Q: Which surface of the target does the binder cover?

A: The target is a DUF1795 domain-containing protein from Winogradskyella. The two-helix, 79-residue minibinder starts out across a largely hydrophobic face of strands, edged by loops and a helix, and also meets the target's N-terminal stretch. All structures and outcomes here are computed, not measured, with each change judged from a predicted complex.

Q: The target's sequence is: MKKLIFLFVLTFSFIAFSQVNKLNFEDVKFDIEVDESIYIHKKENSYFTETQSSAMQFNLLPKSYGELKKRMLESQKESYKEEIEINDVKMLLMRTTQVNDDVEYTIAIYCKEINTNSTLVLNSFYKTEEEKIMKPLIEKAVLSAKLKE

The starting binder, our first working design, is: SDEREERKFKKMLIRSEMMLLEFVIELEIRQLMDWMEDMEESGELGEEDEEEFEEALEELEEEYDEEKESLERELEKLQ

Predicted starting complex, target first:
Amino acid sequence: MKKLIFLFVLTFSFIAFSQVNKLNFEDVKFDIEVDESIYIHKKENSYFTETQSSAMQFNLLPKSYGELKKRMLESQKESYKEEIEINDVKMLLMRTTQVNDDVEYTIAIYCKEINTNSTLVLNSFYKTEEEKIMKPLIEKAVLSAKLKE
Amino acid sequence: SDEREERKFKKMLIRSEMMLLEFVIELEIRQLMDWMEDMEESGELGEEDEEEFEEALEELEEEYDEEKESLERELEKLQ
């Protein structure tokens, strides 16, 4: 009995990994409040700026928020990671910087509970020097994001 | 130029996807290890089960490596 469940969990883990990695969100739609005067380009659940200096990509991960929080906090990687709270809504935040063609960018991943069994995952980047402008816009968007019926 | 900025943008899309990929693989590996530990604690983990766990972990890492290599090849084309 437990052996069959173990094999079943292994199979589900593989499927979940493949779904996220392929970035296929055909059946998932979100309602998101995005500043479209800045993120003027939209394709499905992705938004990016006119100059292509920043993007937001919204995903649904079939893992609960509690499970993600446990795994993130147990991770041994040395990266910026923490649980934050924006307007009484808890989120996981993972951040790193990368220099790309002599420009420093920040990559920020936010995770927010969307329902009991699923977590909204926002994958975003922006030029680090524009953080004062871009970070509030991204955080407003992720805070507003909900599953669409 | 517009081409240079577009390449930079595409590179950043790939790099952000690689970070998400690394996050997801860590979740899946930990989940597999937790299930194996549960079986060990219950006394239900035999040698055959350990081989199946190791095979599943190897397959997961191979899938990750394939996806990572695909993204790295796309990044290289933009250099």

What happens with phenylalanine in place of Leu20 and methionine in place of Glu67 in the binder?

A: Predicted affinity is lower. Phe20 keeps leucine's contact with target Ile109 and reaches Val121, while Met67 gives up a hydrogen bond to target Asn21. The binder shifts, and its Phe23 loses target Cys111. The bulkier ring may be responsible, but the mutations are not separated.

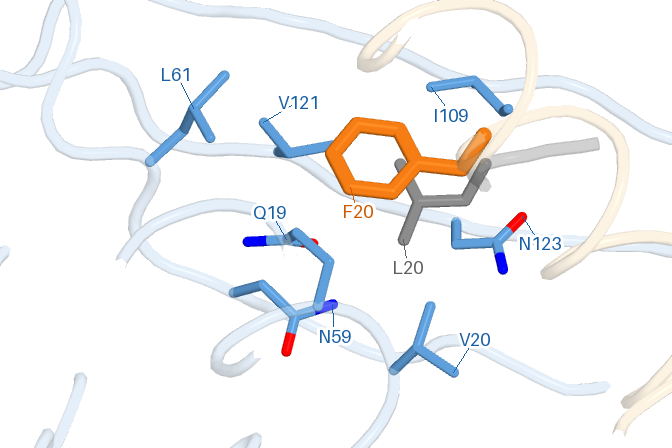
Phenylalanine in place of Leu20 near target Ile109 and Val121, with the old side chain gray, the new one orange and target residues blue. Throughout, dashed lines are the polar contacts of just the one model drawn; only those that persist from model to model count as bonds in the text.

Q: And isoleucine in place of Phe9, with arginine in place of Glu52?

A: The modelled interface deteriorates sharply, leaving no reliable placement for the binder. Its Phe9 normally rests against target Phe48, Gln52, Ala55 and Phe125, whereas its Glu52 only grazes the target. Losing the ring from that aromatic pocket is the likelier cause.

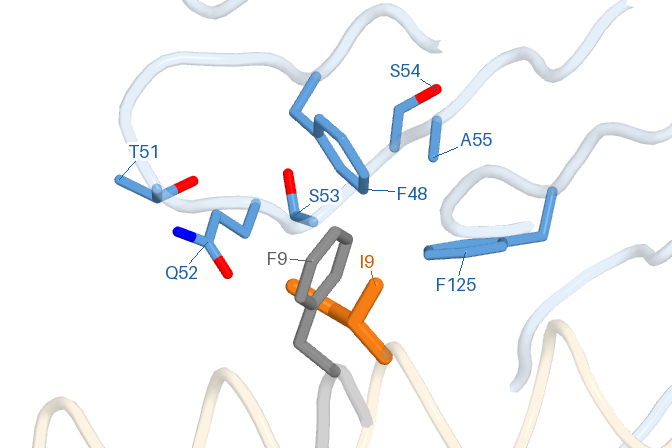
Isoleucine in place of Phe9, with target Phe48, Ala55 and Phe125.

Q: What about leucine in place of Met12 and tryptophan in place of Gln31?

A: This is computed to be strongly unfavorable, and the binder's position becomes uncertain. Met12 lies among target Asn100, Tyr105, Ile107 and Phe125, where branched leucine may fit less well than flexible methionine. Gln31 had a hydrogen bond to target Lys63, so either mutation could matter.

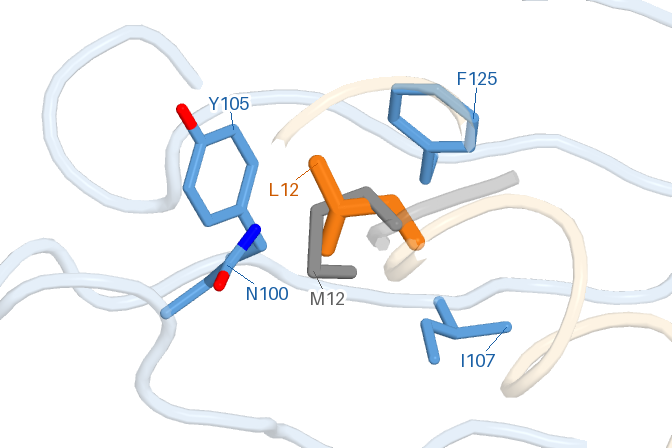
Leucine in place of Met12, with target Tyr105, Ile107 and Phe125.

Q: How about tyrosine in place of Phe9, lysine in place of Leu20 and asparagine in place of Glu26?

A: The modelled interface deteriorates. Tyr9 keeps the target's Phe48 and Phe125 but loses Ala55. Lys20 trades greasy contacts for hydrogen bonds to target Gln57 and Asn59, and the shorter Asn26 loses target Ser75 and Lys77. The binder shifts, and the new polar bonds apparently do not cover the losses.

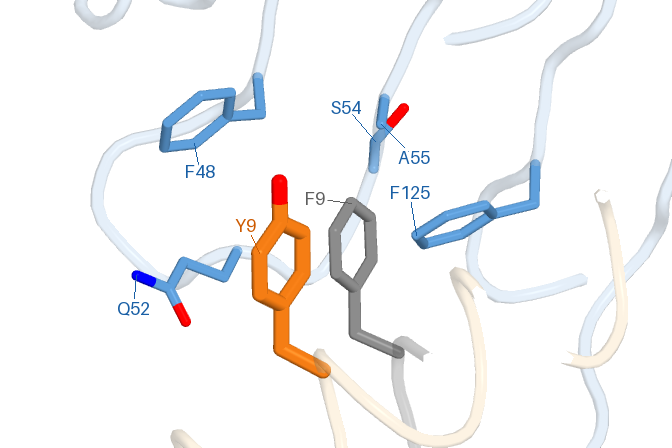
Tyrosine in place of Phe9, with target Phe48, Gln52 and Phe125.

Q: What of phenylalanine in place of Lys8, valine in place of Ile25 and glutamate in place of Asp49?

A: Predicted affinity is far lower, with no dependable model of the complex. Lys8 lay against target Asp101 and Tyr105, Ile25 touched target Phe17, and Asp49 formed a salt bridge with target Lys3. A rigid ring may suit the polar loop poorly, though no mutation is isolated.

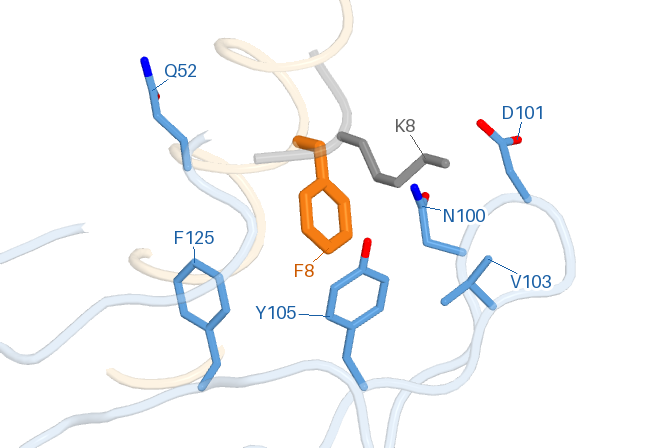
Phenylalanine in place of Lys8, with target Asn100, Asp101 and Tyr105.

Q: Suppose we take arginine in place of Lys11, alanine in place of Met39 and tryptophan in place of Glu67?

A: Predicted affinity is about the same, so the working design stays. Arg11 hydrogen-bonds to target Asn100, and binder Arg4 takes over the salt bridge to target Asp101. Ala39 loses target Lys3 and Phe6, while Trp67 moves from target Asn21 to Ser13. Those N-terminal contacts may count for little.

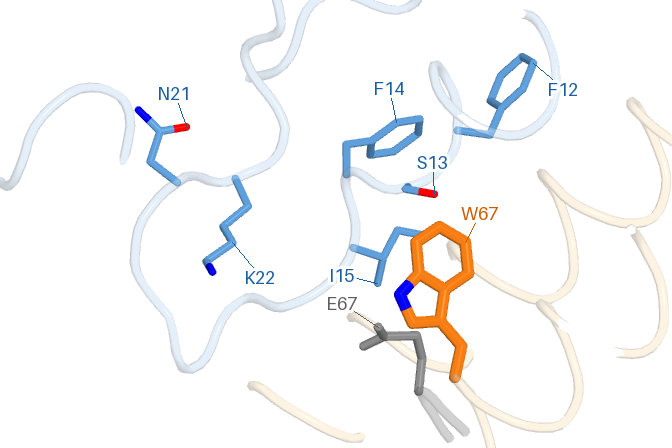
Tryptophan in place of Glu67, with target Ser13 and Asn21.

Q: And aspartate in place of Glu5, with leucine in place of Phe9?

A: The pair is computed to be highly unfavorable, and the binder has no clear seat. Glu5 only brushes target Gln52, so suspicion falls on position 9. Like isoleucine, leucine is hydrophobic but lacks a flat ring to set against target Phe48 and Phe125.

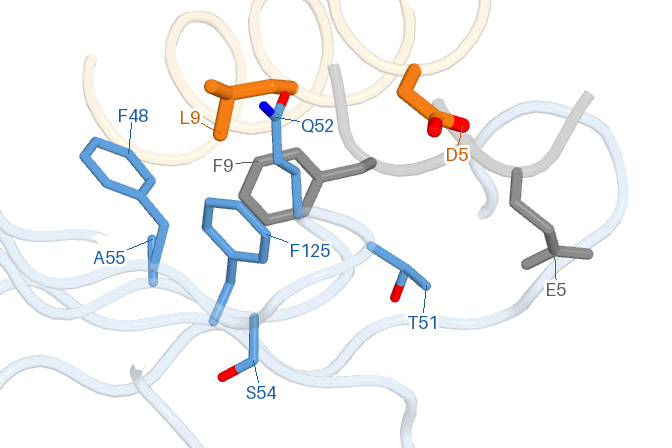
Leucine in place of Phe9 and aspartate in place of Glu5, with target Phe48, Gln52 and Phe125.

Q: What does lysine in place of Glu22 do, alongside isoleucine in place of Met36?

A: The modelled interface holds level, and neither is kept. Reversing the charge removes a salt bridge to target Lys77, but binder Glu26 finds one with target Lys81, perhaps compensating. Position 36 has no lasting target contact either way.

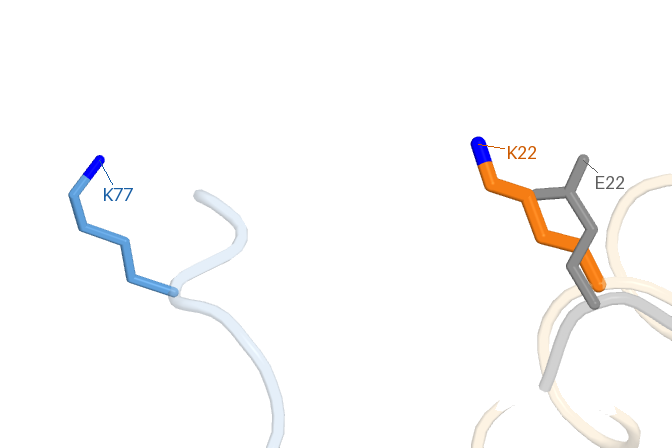
Lysine in place of Glu22, with target Lys77.

Q: How does a variant fare with histidine in place of Phe9, glutamate in place of Ser42 and lysine in place of Phe53?

A: Predicted affinity is much lower, and the docking is unreliable. Histidine offers the target's Phe48 and Phe125 a smaller, more polar ring, probably a poor substitute. Ser42 hardly met the target, but Phe53 touched target Phe6, so its replacement could contribute.

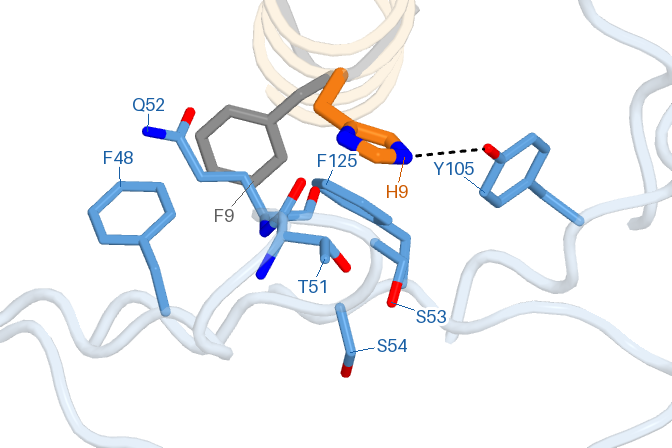
Histidine in place of Phe9, with target Phe48, Gln52 and Phe125.

Q: What about glutamine in place of Lys8 and glutamine in place of Glu17?

A: The modelled interface improves, and this becomes the working design. Gln8 keeps the backbone hydrogen bond to target Asn100 and adds bonds to that residue's backbone and to target Tyr105. Gln17 hydrogen-bonds to target Gln57, where glutamate made only glancing contacts nearby. Amides both donate and accept hydrogen bonds, which plausibly suits these sites. The binder also shifts, its Arg15 bonding to target Asn100 and its Glu26 pairing with target Lys81.

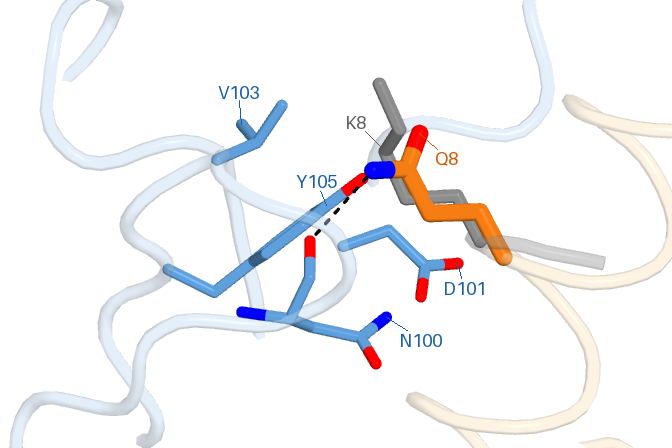
Glutamine in place of Lys8, with target Asn100, Asp101, Val103 and Tyr105.

Q: From there, what of proline in place of Glu63 and phenylalanine in place of Leu71?

A: The computed effect is neutral, and the working design stands. Both sit in the binder's second helix, without persistent target contacts before or after. The binder shifts and exchanges contacts elsewhere, though proline remains a risk to any helix.

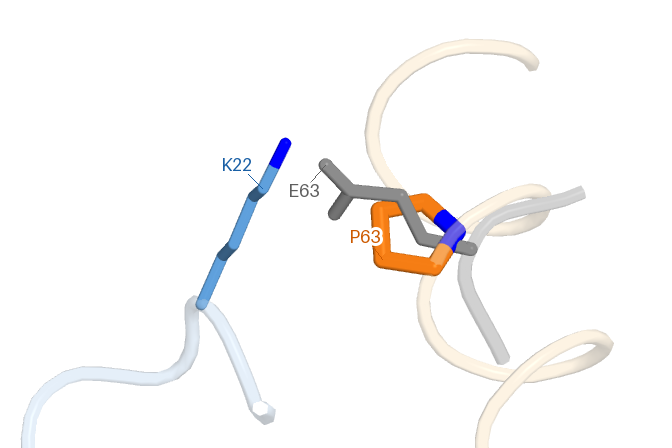
Proline in place of Glu63, with target Lys22.

Q: And asparagine in place of Gln17, tryptophan in place of Leu20 and asparagine in place of Glu67?

A: The combination is computed to be unfavorable. Asn17 still bonds to target Gln57, and Asn67 loses target Gln19. Trp20 presses against target Leu61, Met94, Ile109 and Val121, in an area leucine only skimmed. Yet the binder shifts, its Arg15 losing target Asn100 and its Phe23 losing target Cys111. The large ring may displace better contacts.

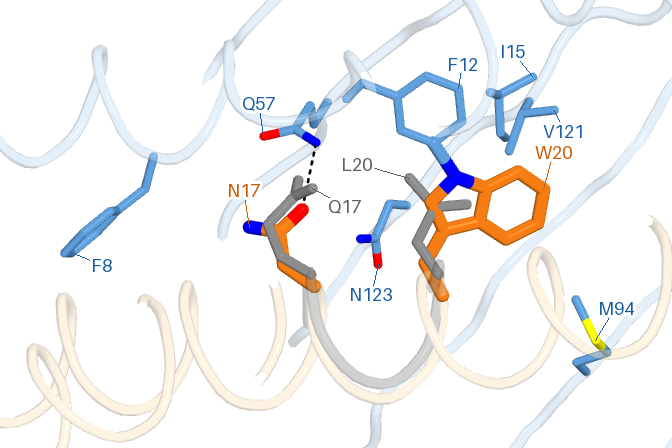
Tryptophan in place of Leu20 and asparagine in place of Gln17, with target Gln57, Met94 and Val121.

Q: What happens with tyrosine in place of Glu5, histidine in place of Met12 and tryptophan in place of Arg30?

A: The modelled interface deteriorates severely, with no trustworthy arrangement. Glu5 was marginal, but histidine puts a polar ring where methionine met target Ile107 and Phe125. Arg30 had a hydrogen bond to the backbone of target Arg71, so its loss may share the blame.

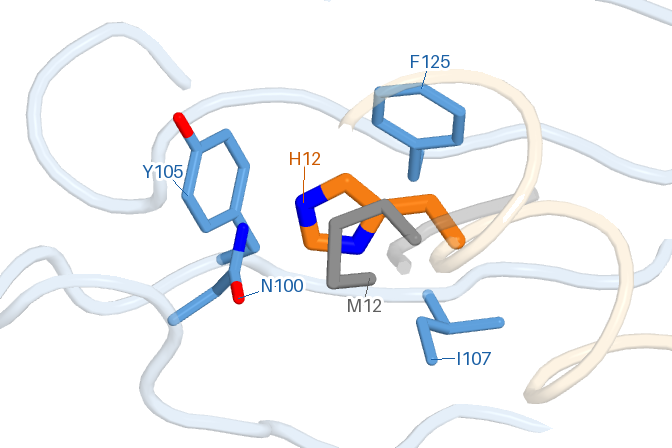
Histidine in place of Met12, with target Tyr105, Ile107 and Phe125.

Q: How about alanine in place of Ser16, glutamate in place of Gln31 and glutamine in place of Glu55?

A: Predicted affinity is higher, and all three enter the working design. Gln31 hydrogen-bonded to target Lys63 and touched Arg71; Glu31 forms salt bridges with both. Helix-friendly Ala16 keeps the backbone hydrogen bond to target Asn123, and position 55 stays off the interface. Charge pairing is the most visible explanation, though it is not isolated.

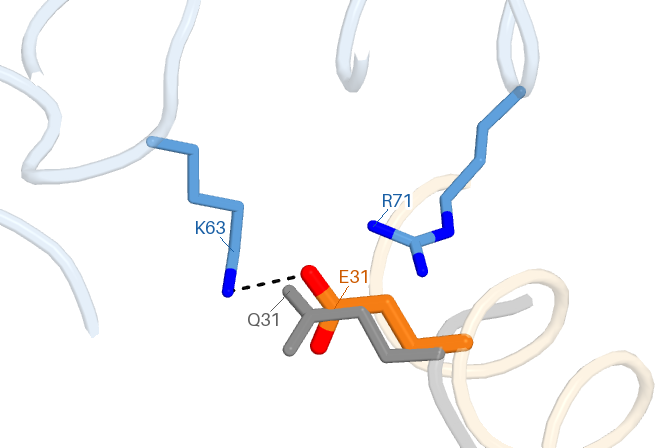
Glutamate in place of Gln31, with target Lys63 and Arg71.

Q: What about proline in place of Met12 and lysine in place of Glu63?

A: This is computed to be very unfavorable, and the binder cannot be placed with confidence. Glu63 had no stable target contact. Proline removes the long side chain beside target Tyr105, Ile107 and Phe125 and probably distorts the first helix.

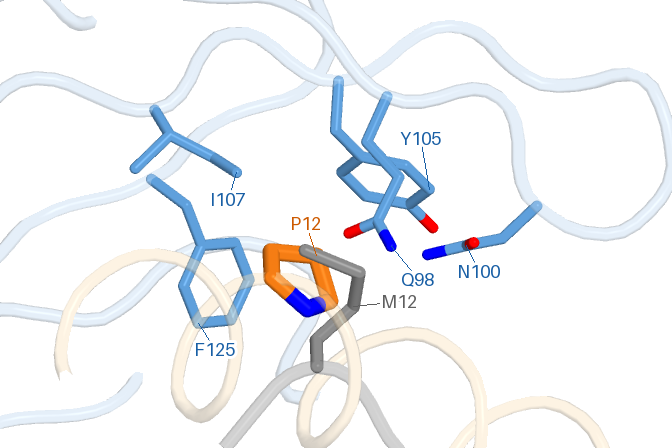
Proline in place of Met12, with target Tyr105, Ile107 and Phe125.

Q: And glutamine in place of Met12, with isoleucine in place of Glu67?

A: Predicted affinity is lower. Gln12 hydrogen-bonds to target Asn100 and still touches Tyr105 and Phe125, but loses Ile107. Nearby, binder Gln8 and Arg15 lose their bonds to target Tyr105 and Gln98, respectively. Ile67 gains target Gln19 and Val20. Glutamine seems to have methionine's reach without its hydrophobic fit.

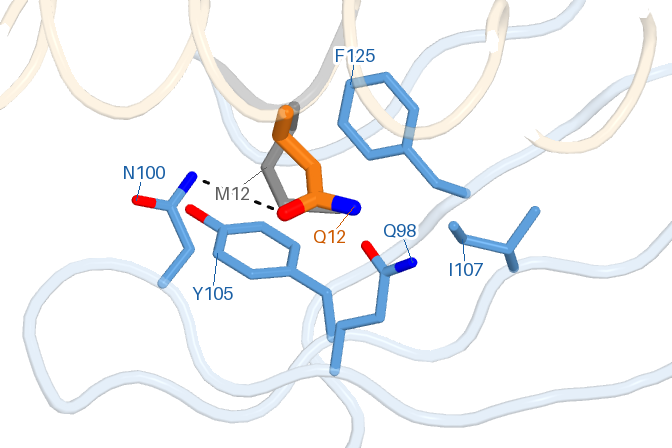
Glutamine in place of Met12, with target Asn100, Tyr105 and Phe125.

Q: What of valine in place of Ser1 and methionine in place of Glu67?

A: Predicted affinity is essentially unchanged, so neither is adopted. Val1 meets target Thr51 and Gln52, and Met67 meets target Leu23, where the original residues had no firm contact. These peripheral additions appear to offer little.

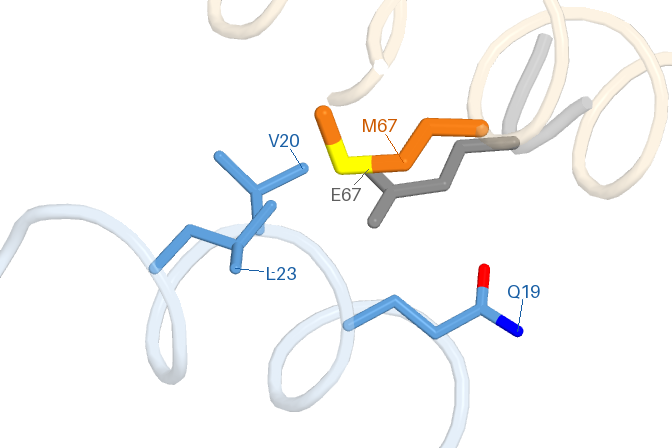
Methionine in place of Glu67, with target Gln19, Val20 and Leu23.

Q: Which design comes out best overall?

A: The one carrying Gln8, Ala16, Gln17, Glu31 and Gln55. Its interface is confidently modelled, and its predicted affinity is higher than the starting binder's.

Its sequence is: SDEREERQFKKMLIRAQMMLLEFVIELEIRELMDWMEDMEESGELGEEDEEEFEQALEELEEEYDEEKESLERELEKLQ

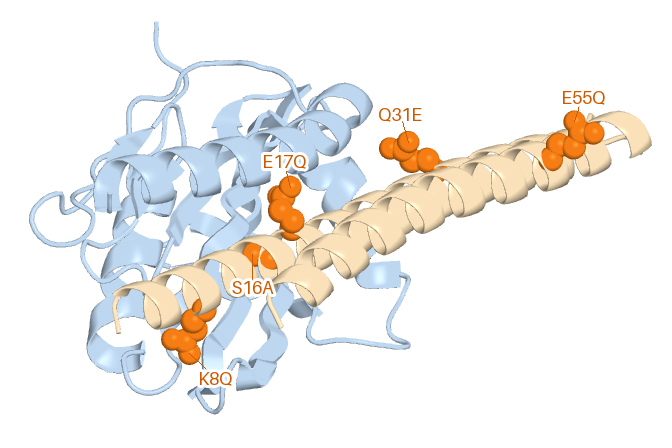
The whole final complex, with the target pale blue, the binder pale orange and side chains that differ from the start as orange spheres.

Q: So what does this target want from a binder?

A: The predictions favor an interface carried by the first helix. Binder Phe9 supplies a nonpolar ring against target Phe48 and Phe125, and Met12 a flexible hydrophobic chain beside target Tyr105 and Ile107. Every variant replacing either fares worse, though always with other mutations present. Binder Met19, Phe23 and Leu27 extend the hydrophobic strip across target Ile109, Met94 and Leu68, but are never varied.

Around that core, the predictions favor glutamines at binder positions 8 and 17, a small residue at 16, and Lys11 and Arg15 facing the target's Asn100 loop. Acidic residues at binder positions 26, 31 and 34 complement the target's Lys81, Lys63 and Arg71.

They argue against aliphatic or polar replacements at binder position 9, branched, polar or proline residues at 12, and aromatic rings or lysine in place of Leu20. Extra contacts from the second helix bring no evident predicted gain.